Substitutions in a nanobody against a bacterial TfoX N-terminal domain-containing protein

The target, a bacterial TfoX N-terminal domain-containing protein: MAYDEGLAERIREILADVPDVTEKKMFGGLCLLVSGNMCCGIIDDILMARVGPEQYEECLKLPHAREMDFTGRPMKGMVNVDPEGIAEDEDLSAWIDRCMVFMKTLPRK

The starting nanobody: QLQLVESGGGLVQAGGSMRLSCAASRNGLITVTGWHRQAPGKQRELVAKIFNGRPSYADSVKGRFTISRDNTKNTVYLQMNSLKVEDTAVYYCAAADWLLALPYWGQGTQVTVSS

A model of the two together, with the target as the first chain:
């Protein structure tokens, strides 16, 4: 399976009052966009959190957070959060809030 | 443009092994890489993927197939062991860049498993 459906529902609930949220199935998982900008995503049971360059270094210090590490190139401003780091609803909400802080800095697409 | 090139397919006897390779034409903004396959008369299905060093597999291939990445060559491998006739399909390498919402597909390579 490409992504955890239960995690997807939890994120949808957190974003329920956010306008202009869309979803796109991609190879590997589910991508959620806010006003046309990639906000977060799910691959398997891992959260991909786009927190942006200003929050990035502090977010990497949080438990269960890791760099996007694929061959030769980290994605600065993007953090992978393992299932342990989002098991509690308040932890997941905090990650989504950090993504929304960055989303509010971006122009509509 | 980023291109994916598969190699390694062909004919193999049931119970045998085969290794597929997928090379990307450049280091790209690739979030996830893996394989789909399409058997005659069937829909394309996910076989395996690798993301941030973490592999995952379709239930039908777990324990028999292994996906891996060579960190130095921008190449992903699918080792297929204990092959069965029902593994016969065209195998497509796939990748995605999620920031740009761009999918990439290889041309496909035929794997045929004879009884």
């Amino acid at each position: 399976m490409a992504y955890d459906e239960g995690l997807a529902e939890r994120i949808r609930e957190i974003l329920a009052d956010v306008p202009d949220v869309t979803e796109k199935k991609m190879f590997g998982g589910l991508c959620l966009l806010v006003s046309g900008n990639m906000c977060c995503g799910i691959i398997d049971d891992i959260l991909m959190a786009r927190v942006g360059p200003e929050q990035y270094e502090e977010c990497l210090k949080l438990p269960h957070a890791r760099e996007m590490d694929f061959t030769g190139r980290p994605m600065k401003g993007m953090v992978n959060v393992d299932p342990e780091g989002i098991a509690e609803d308040e932890d997941l909400s905090a990650w989504i809030d950090r993504c929304m802080v960055f989303m509010k800095t971006l122009p509509r697409k | 443009q980023l291109q994916l090139v598969e190699s390694g397919g062909g004919l193999v006897q049931a119970g045998g092994s085969m290794r597929l390779s997928c090379a990307a034409s450049r280091n790209g903004l690739i979030t996830v890489t893996g394989w789909h396959r399409q058997a005659p008369g069937k829909q394309r299905e996910l076989v395996a993927k690798i993301f941030n060093g973490r592999p995952s597999y379709a239930d039908s291939v777990k324990g028999r197939f292994t996906i891996s990445r060579d960190n130095t060559k921008n190449t992903v491998y699918l080792q297929m062991n204990s092959l069965k006739v029902e593994d016969t399909a065209v195998y497509y390498c796939a990748a995605a860049d999620w920031l740009l919402a761009l999918p990439y597909w290889g041309q496909g390579t035929q794997v045929t498993v004879s009884s």

Residues are numbered sequentially along each chain, not by an antibody scheme. All structures and binding effects here are computed, and none is measured.

The site is a largely hydrophobic patch of target strands, including M26, I43 and M48, bordered by loops carrying F27, F70 and the acidic D44 and D45. In the starting model, binder V32, H36, L46, K49 and A94 surround target F27, while binder F51 and W98 rest on the strands. Each candidate is made from the parent sequence, meaning the best design so far, and compared with it.

1. G34L: about the same predicted binding. In CDR1, glycine only grazes target F27, whereas leucine sits against it. However, binder V32 and L46 lose that ring, so the added bulk seems to trade one contact for others. The parent sequence stands.

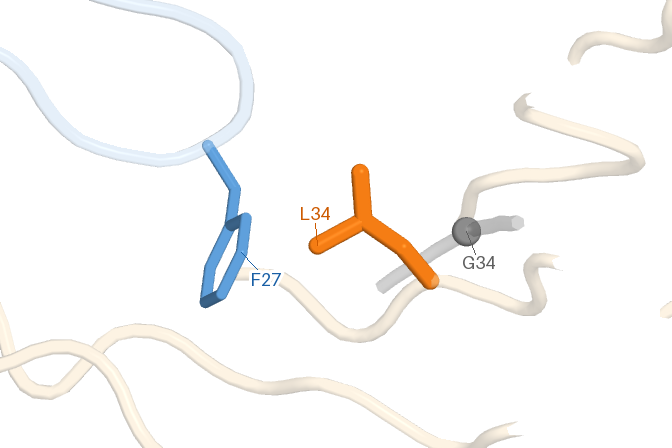
G34L beside target F27, with the old side chain in gray, the new one in orange and target residues in blue. Dashes in these pictures mark polar contacts in a single prediction; a bond that most other predictions lack is treated as absent in the text.

2. With W98F introduced, the predicted affinity rises. This CDR3 phenylalanine keeps tryptophan's contacts with target M26, G29, L30, C31, I43 and M48, giving up G41 and a hydrogen bond to the F27 backbone. Binder V32 now reaches target I43, and binder A96 reaches target M26, suggesting that the smaller ring lets its neighbors settle closer. W98F joins the parent sequence.

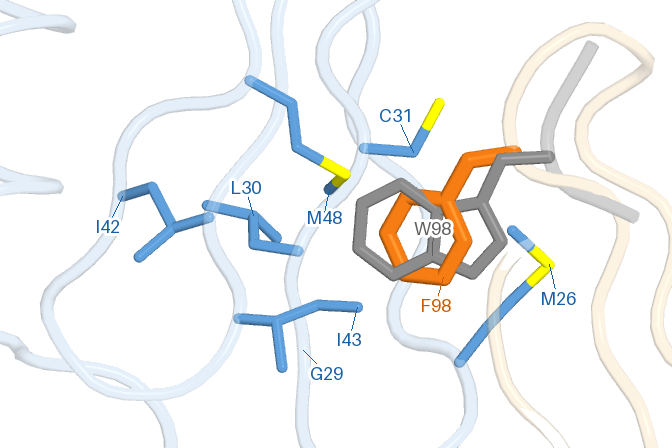
W98F among target M26, L30, C31, I43 and M48.

3. Status of F51M: predicted affinity greatly diminished versus the parent sequence. The CDR2 phenylalanine spans target I43, I46, M48 and M68, while methionine keeps only I43 of these and picks up F70. A flexible chain probably covers this hydrophobic surface less well than a flat ring. F51 stays.

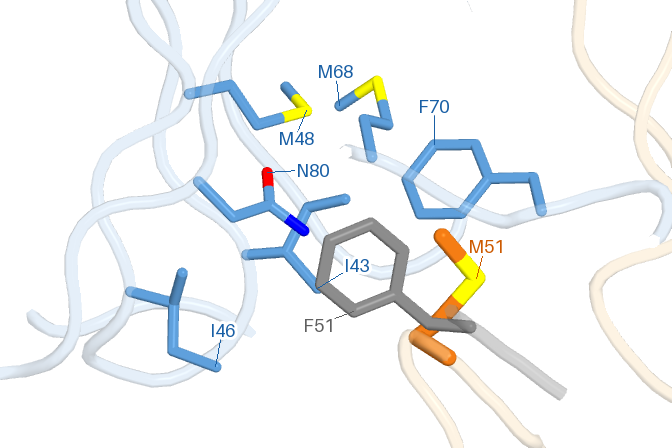
F51M with target I43, I46, M48, M68 and F70.

4. Should N52Q and L102E be adopted, the target is expected to be held more weakly. In CDR2, glutamine keeps the hydrogen bond to the target D69 backbone, adds others to the E67 backbone and N80, and lies against M68 and D69. In CDR3, leucine skims target M26, and glutamate skims K24 and M26. These contacts do not explain the decline, and the pair is set aside.

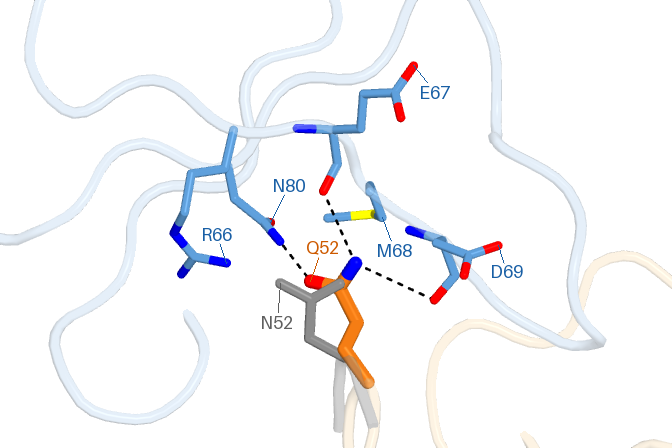
N52Q with target E67, M68, D69 and N80.

5. L29P: little change in modelled binding. Proline in CDR1 keeps leucine's contact with target F70 and loses M75, which suggests that the latter contributes little here. The parent sequence keeps L29.

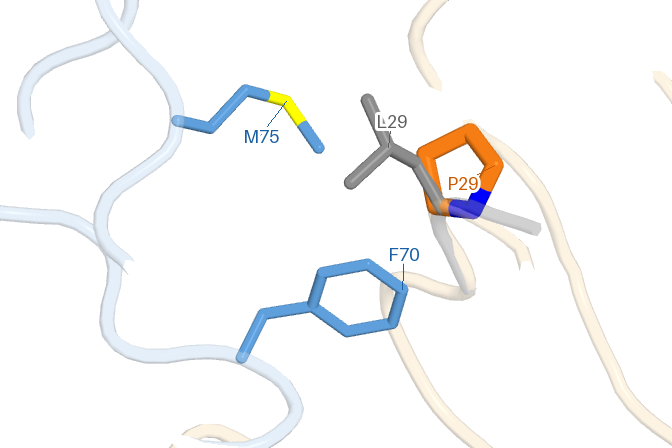
L29P with target F70 and M75.

6. With V32Y introduced, the computed affinity falls sharply. Like valine, tyrosine at this CDR1 position meets target F27 and I43. Around it, binder L46 and K49 lose target F27 as binder P103 and W105 gain it, and binder F51 loses target I46. The large ring apparently rearranges the pocket, and it is not kept.

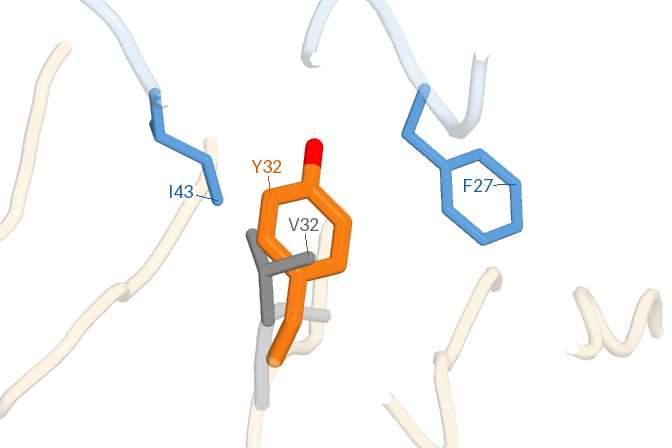
V32Y with target F27 and I43.

7. Status of F51R: predicted affinity lower than that of the parent sequence. Arginine retains target I43 and hydrogen-bonds to N80, but gives up I46, M48 and M68 and brings its positive charge near target R66. Lost hydrophobic cover and repulsion may both contribute. F51 again stays.

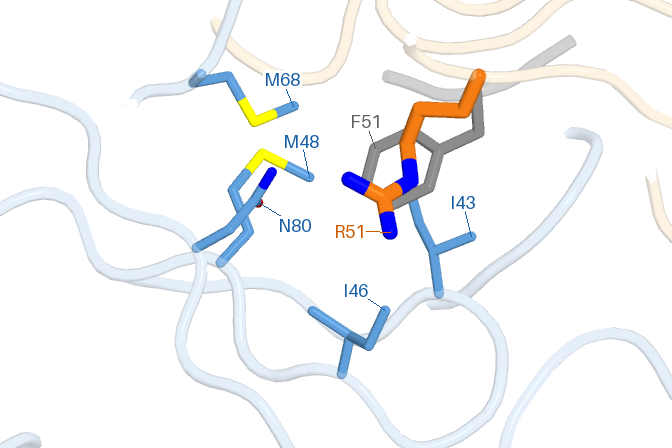
F51R with target I43, I46, M48, M68 and N80.

8. Should V32L be adopted, a weaker hold on the target is predicted. Leucine adds target G28 to valine's F27 and I43, yet binder L46 and K49 lose target F27, just as they do with tyrosine. Even modest extra bulk seems to crowd this pocket, and V32 remains.

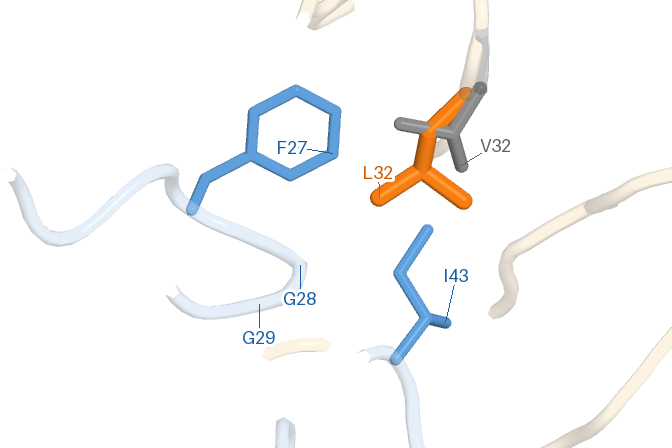
V32L with target F27, G28, G29 and I43.

9. N52H: essentially no change in predicted binding. Histidine exchanges the hydrogen bond to the target D69 backbone for one to R66, and leans on M68 and D69. The gains and the loss may cancel. The parent sequence is unchanged.

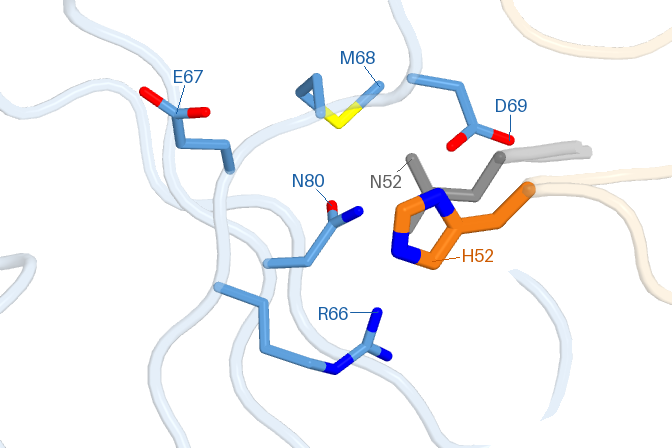
N52H with target R66, M68 and D69.

10. With N52Q and P103D introduced, the predicted affinity rises greatly. Glutamine leaves the target D69 backbone to touch M68 and hydrogen-bond to N80, while binder F51 loses target M68. In CDR3, aspartate keeps proline's contact with target M26, reaches F27 and hydrogen-bonds to its backbone. The new polar contacts may anchor both loops, but neither substitution can be credited alone. Both enter the parent sequence alongside W98F.

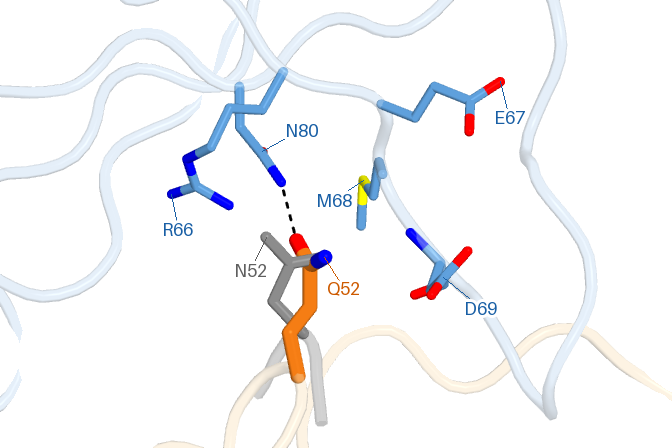
N52Q with target R66, M68, D69 and N80.

11. Status of A96V: modelled affinity diminished. Alanine in CDR3 touches target F27, and valine touches M26 as well, but binder D103 no longer rests against target F27. The branched side chain may be displacing its neighbor. A96 is retained.

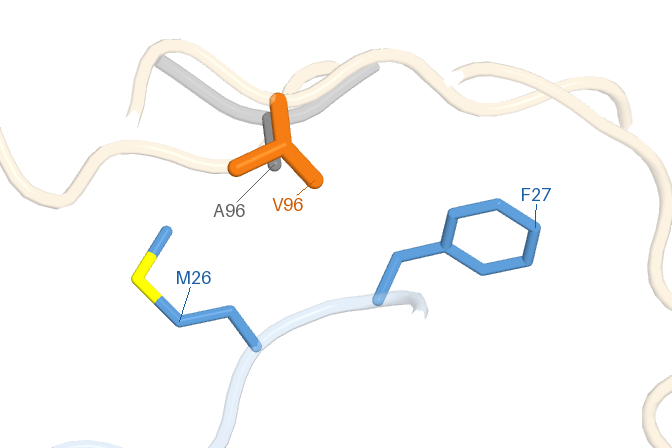
A96V with target M26 and F27.

12. Should R54G and F98L be adopted, the target is expected to be bound less tightly. Glycine in CDR2 removes the salt bridge to target D45 and makes no lasting contact in its place. Leucine keeps target M26 and I43 but loses G29, L30, C31 and M48. Either loss could account for the result, and neither substitution is carried forward.

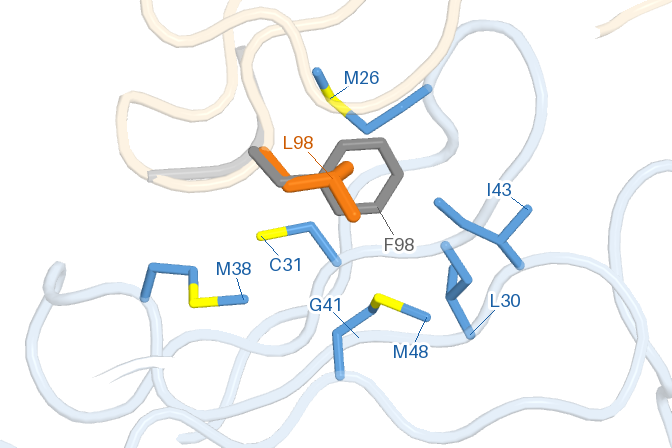
F98L with target M26, L30, C31, I43 and M48.

13. G28V with L102E: predicted binding much as before. In CDR1, glycine has no stable partner, and valine only brushes target R73. Binder position 102 goes from glancing contact with target K24 and M26 to M26 alone. Both positions seem peripheral in this candidate, and the parent sequence stands.

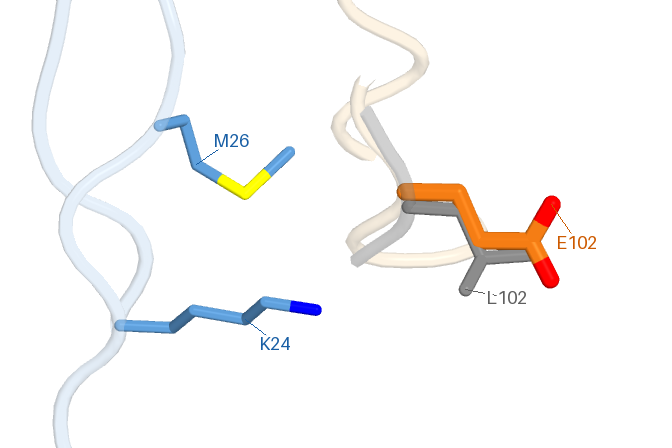
L102E with target K24 and M26.

14. With L99K introduced, the computed affinity holds roughly steady. Lysine in CDR3 lies against target R50 and M75, as leucine does, and binder F51 regains target M68. These contacts may offset the placement of a positive charge near target R50. L99 stays.

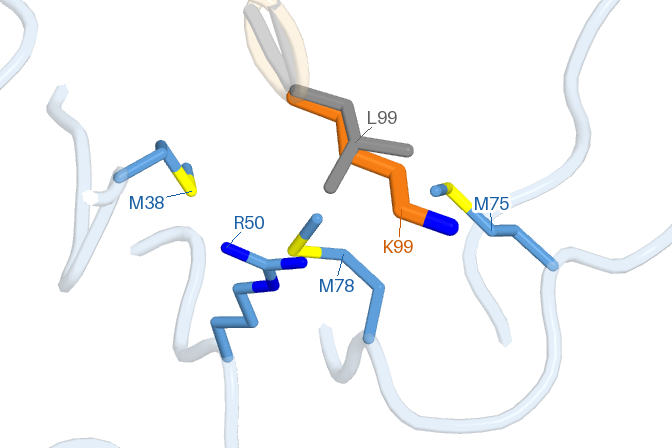
L99K with target M38, R50, M75 and M78.

15. Status of L29I: predicted affinity about level with the parent sequence. Leucine here touches target F70, and isoleucine adds M75. As with proline, contact with target M75 from this position appears to matter little. The substitution is not taken up.

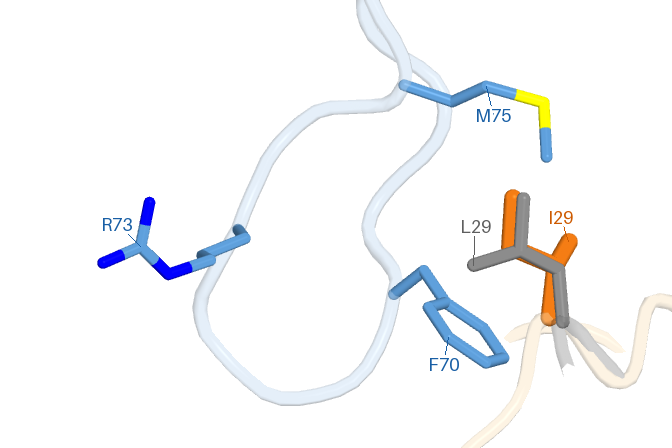
L29I with target F70, R73 and M75.

16. Should D97F and D103V be adopted, the target is predicted to be held about equally tightly. At CDR3 position 97, either residue only grazes target M26. Valine at 103 keeps target M26 but loses F27 and the backbone hydrogen bond. That bond may therefore be dispensable, unless D97F compensates in a way the contacts do not show. The parent sequence is unchanged.

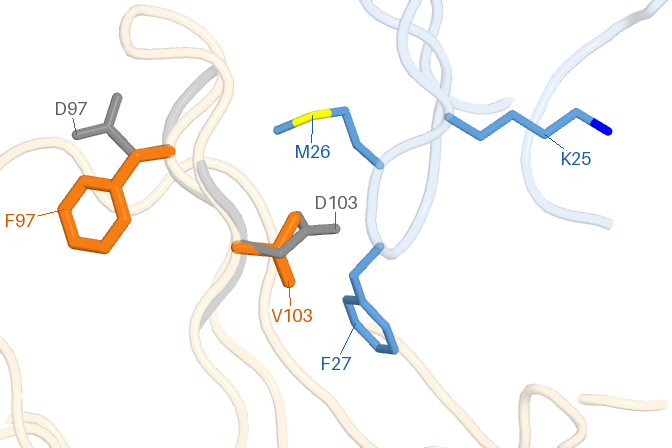
D103V and D97F with target K25, M26 and F27.

The best design overall is candidate 10, which carries N52Q, W98F and P103D. It is predicted to bind far better than the starting nanobody, and its interface is modelled with confidence.

Its sequence: QLQLVESGGGLVQAGGSMRLSCAASRNGLITVTGWHRQAPGKQRELVAKIFQGRPSYADSVKGRFTISRDNTKNTVYLQMNSLKVEDTAVYYCAAADFLLALDYWGQGTQVTVSS

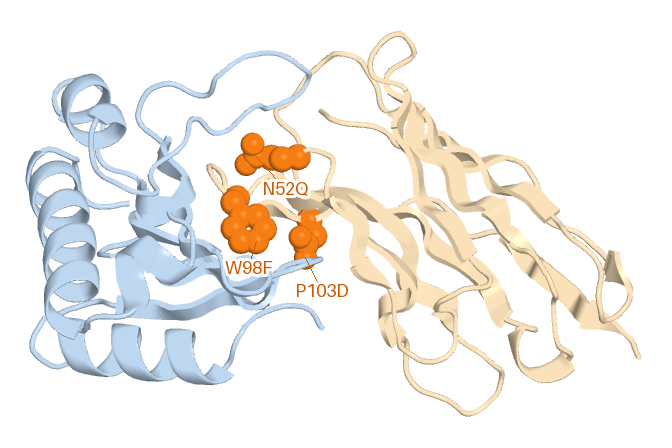
The whole final complex, with the target in pale blue, the binder in pale orange and the side chains that differ from the start as orange spheres.

The predictions favor a binder that covers the target's hydrophobic strands with two aromatic rings. Phenylalanine is preferred to methionine or arginine at binder position 51, and to tryptophan at 98. They also favor a closely fitted pocket for target F27, lined by binder V32, H36, L46, K49, A94, A96, D103 and W105, with small side chains at 32 and 96.

Around this core, the favored design keeps salt bridges from binder K49 and R54 to target D44 and D45, and combines Q52 with D103, although the share of each in that pair's gain is unresolved. Binder positions 29 and 99 tolerate the substitutions tried, without predicted benefit. The changes to avoid are extra bulk at 32 or 96, loss of the ring at 51, and removal of the R54 charge together with the F98 ring. When a larger side chain gains a contact on this target, check what its neighbors lose.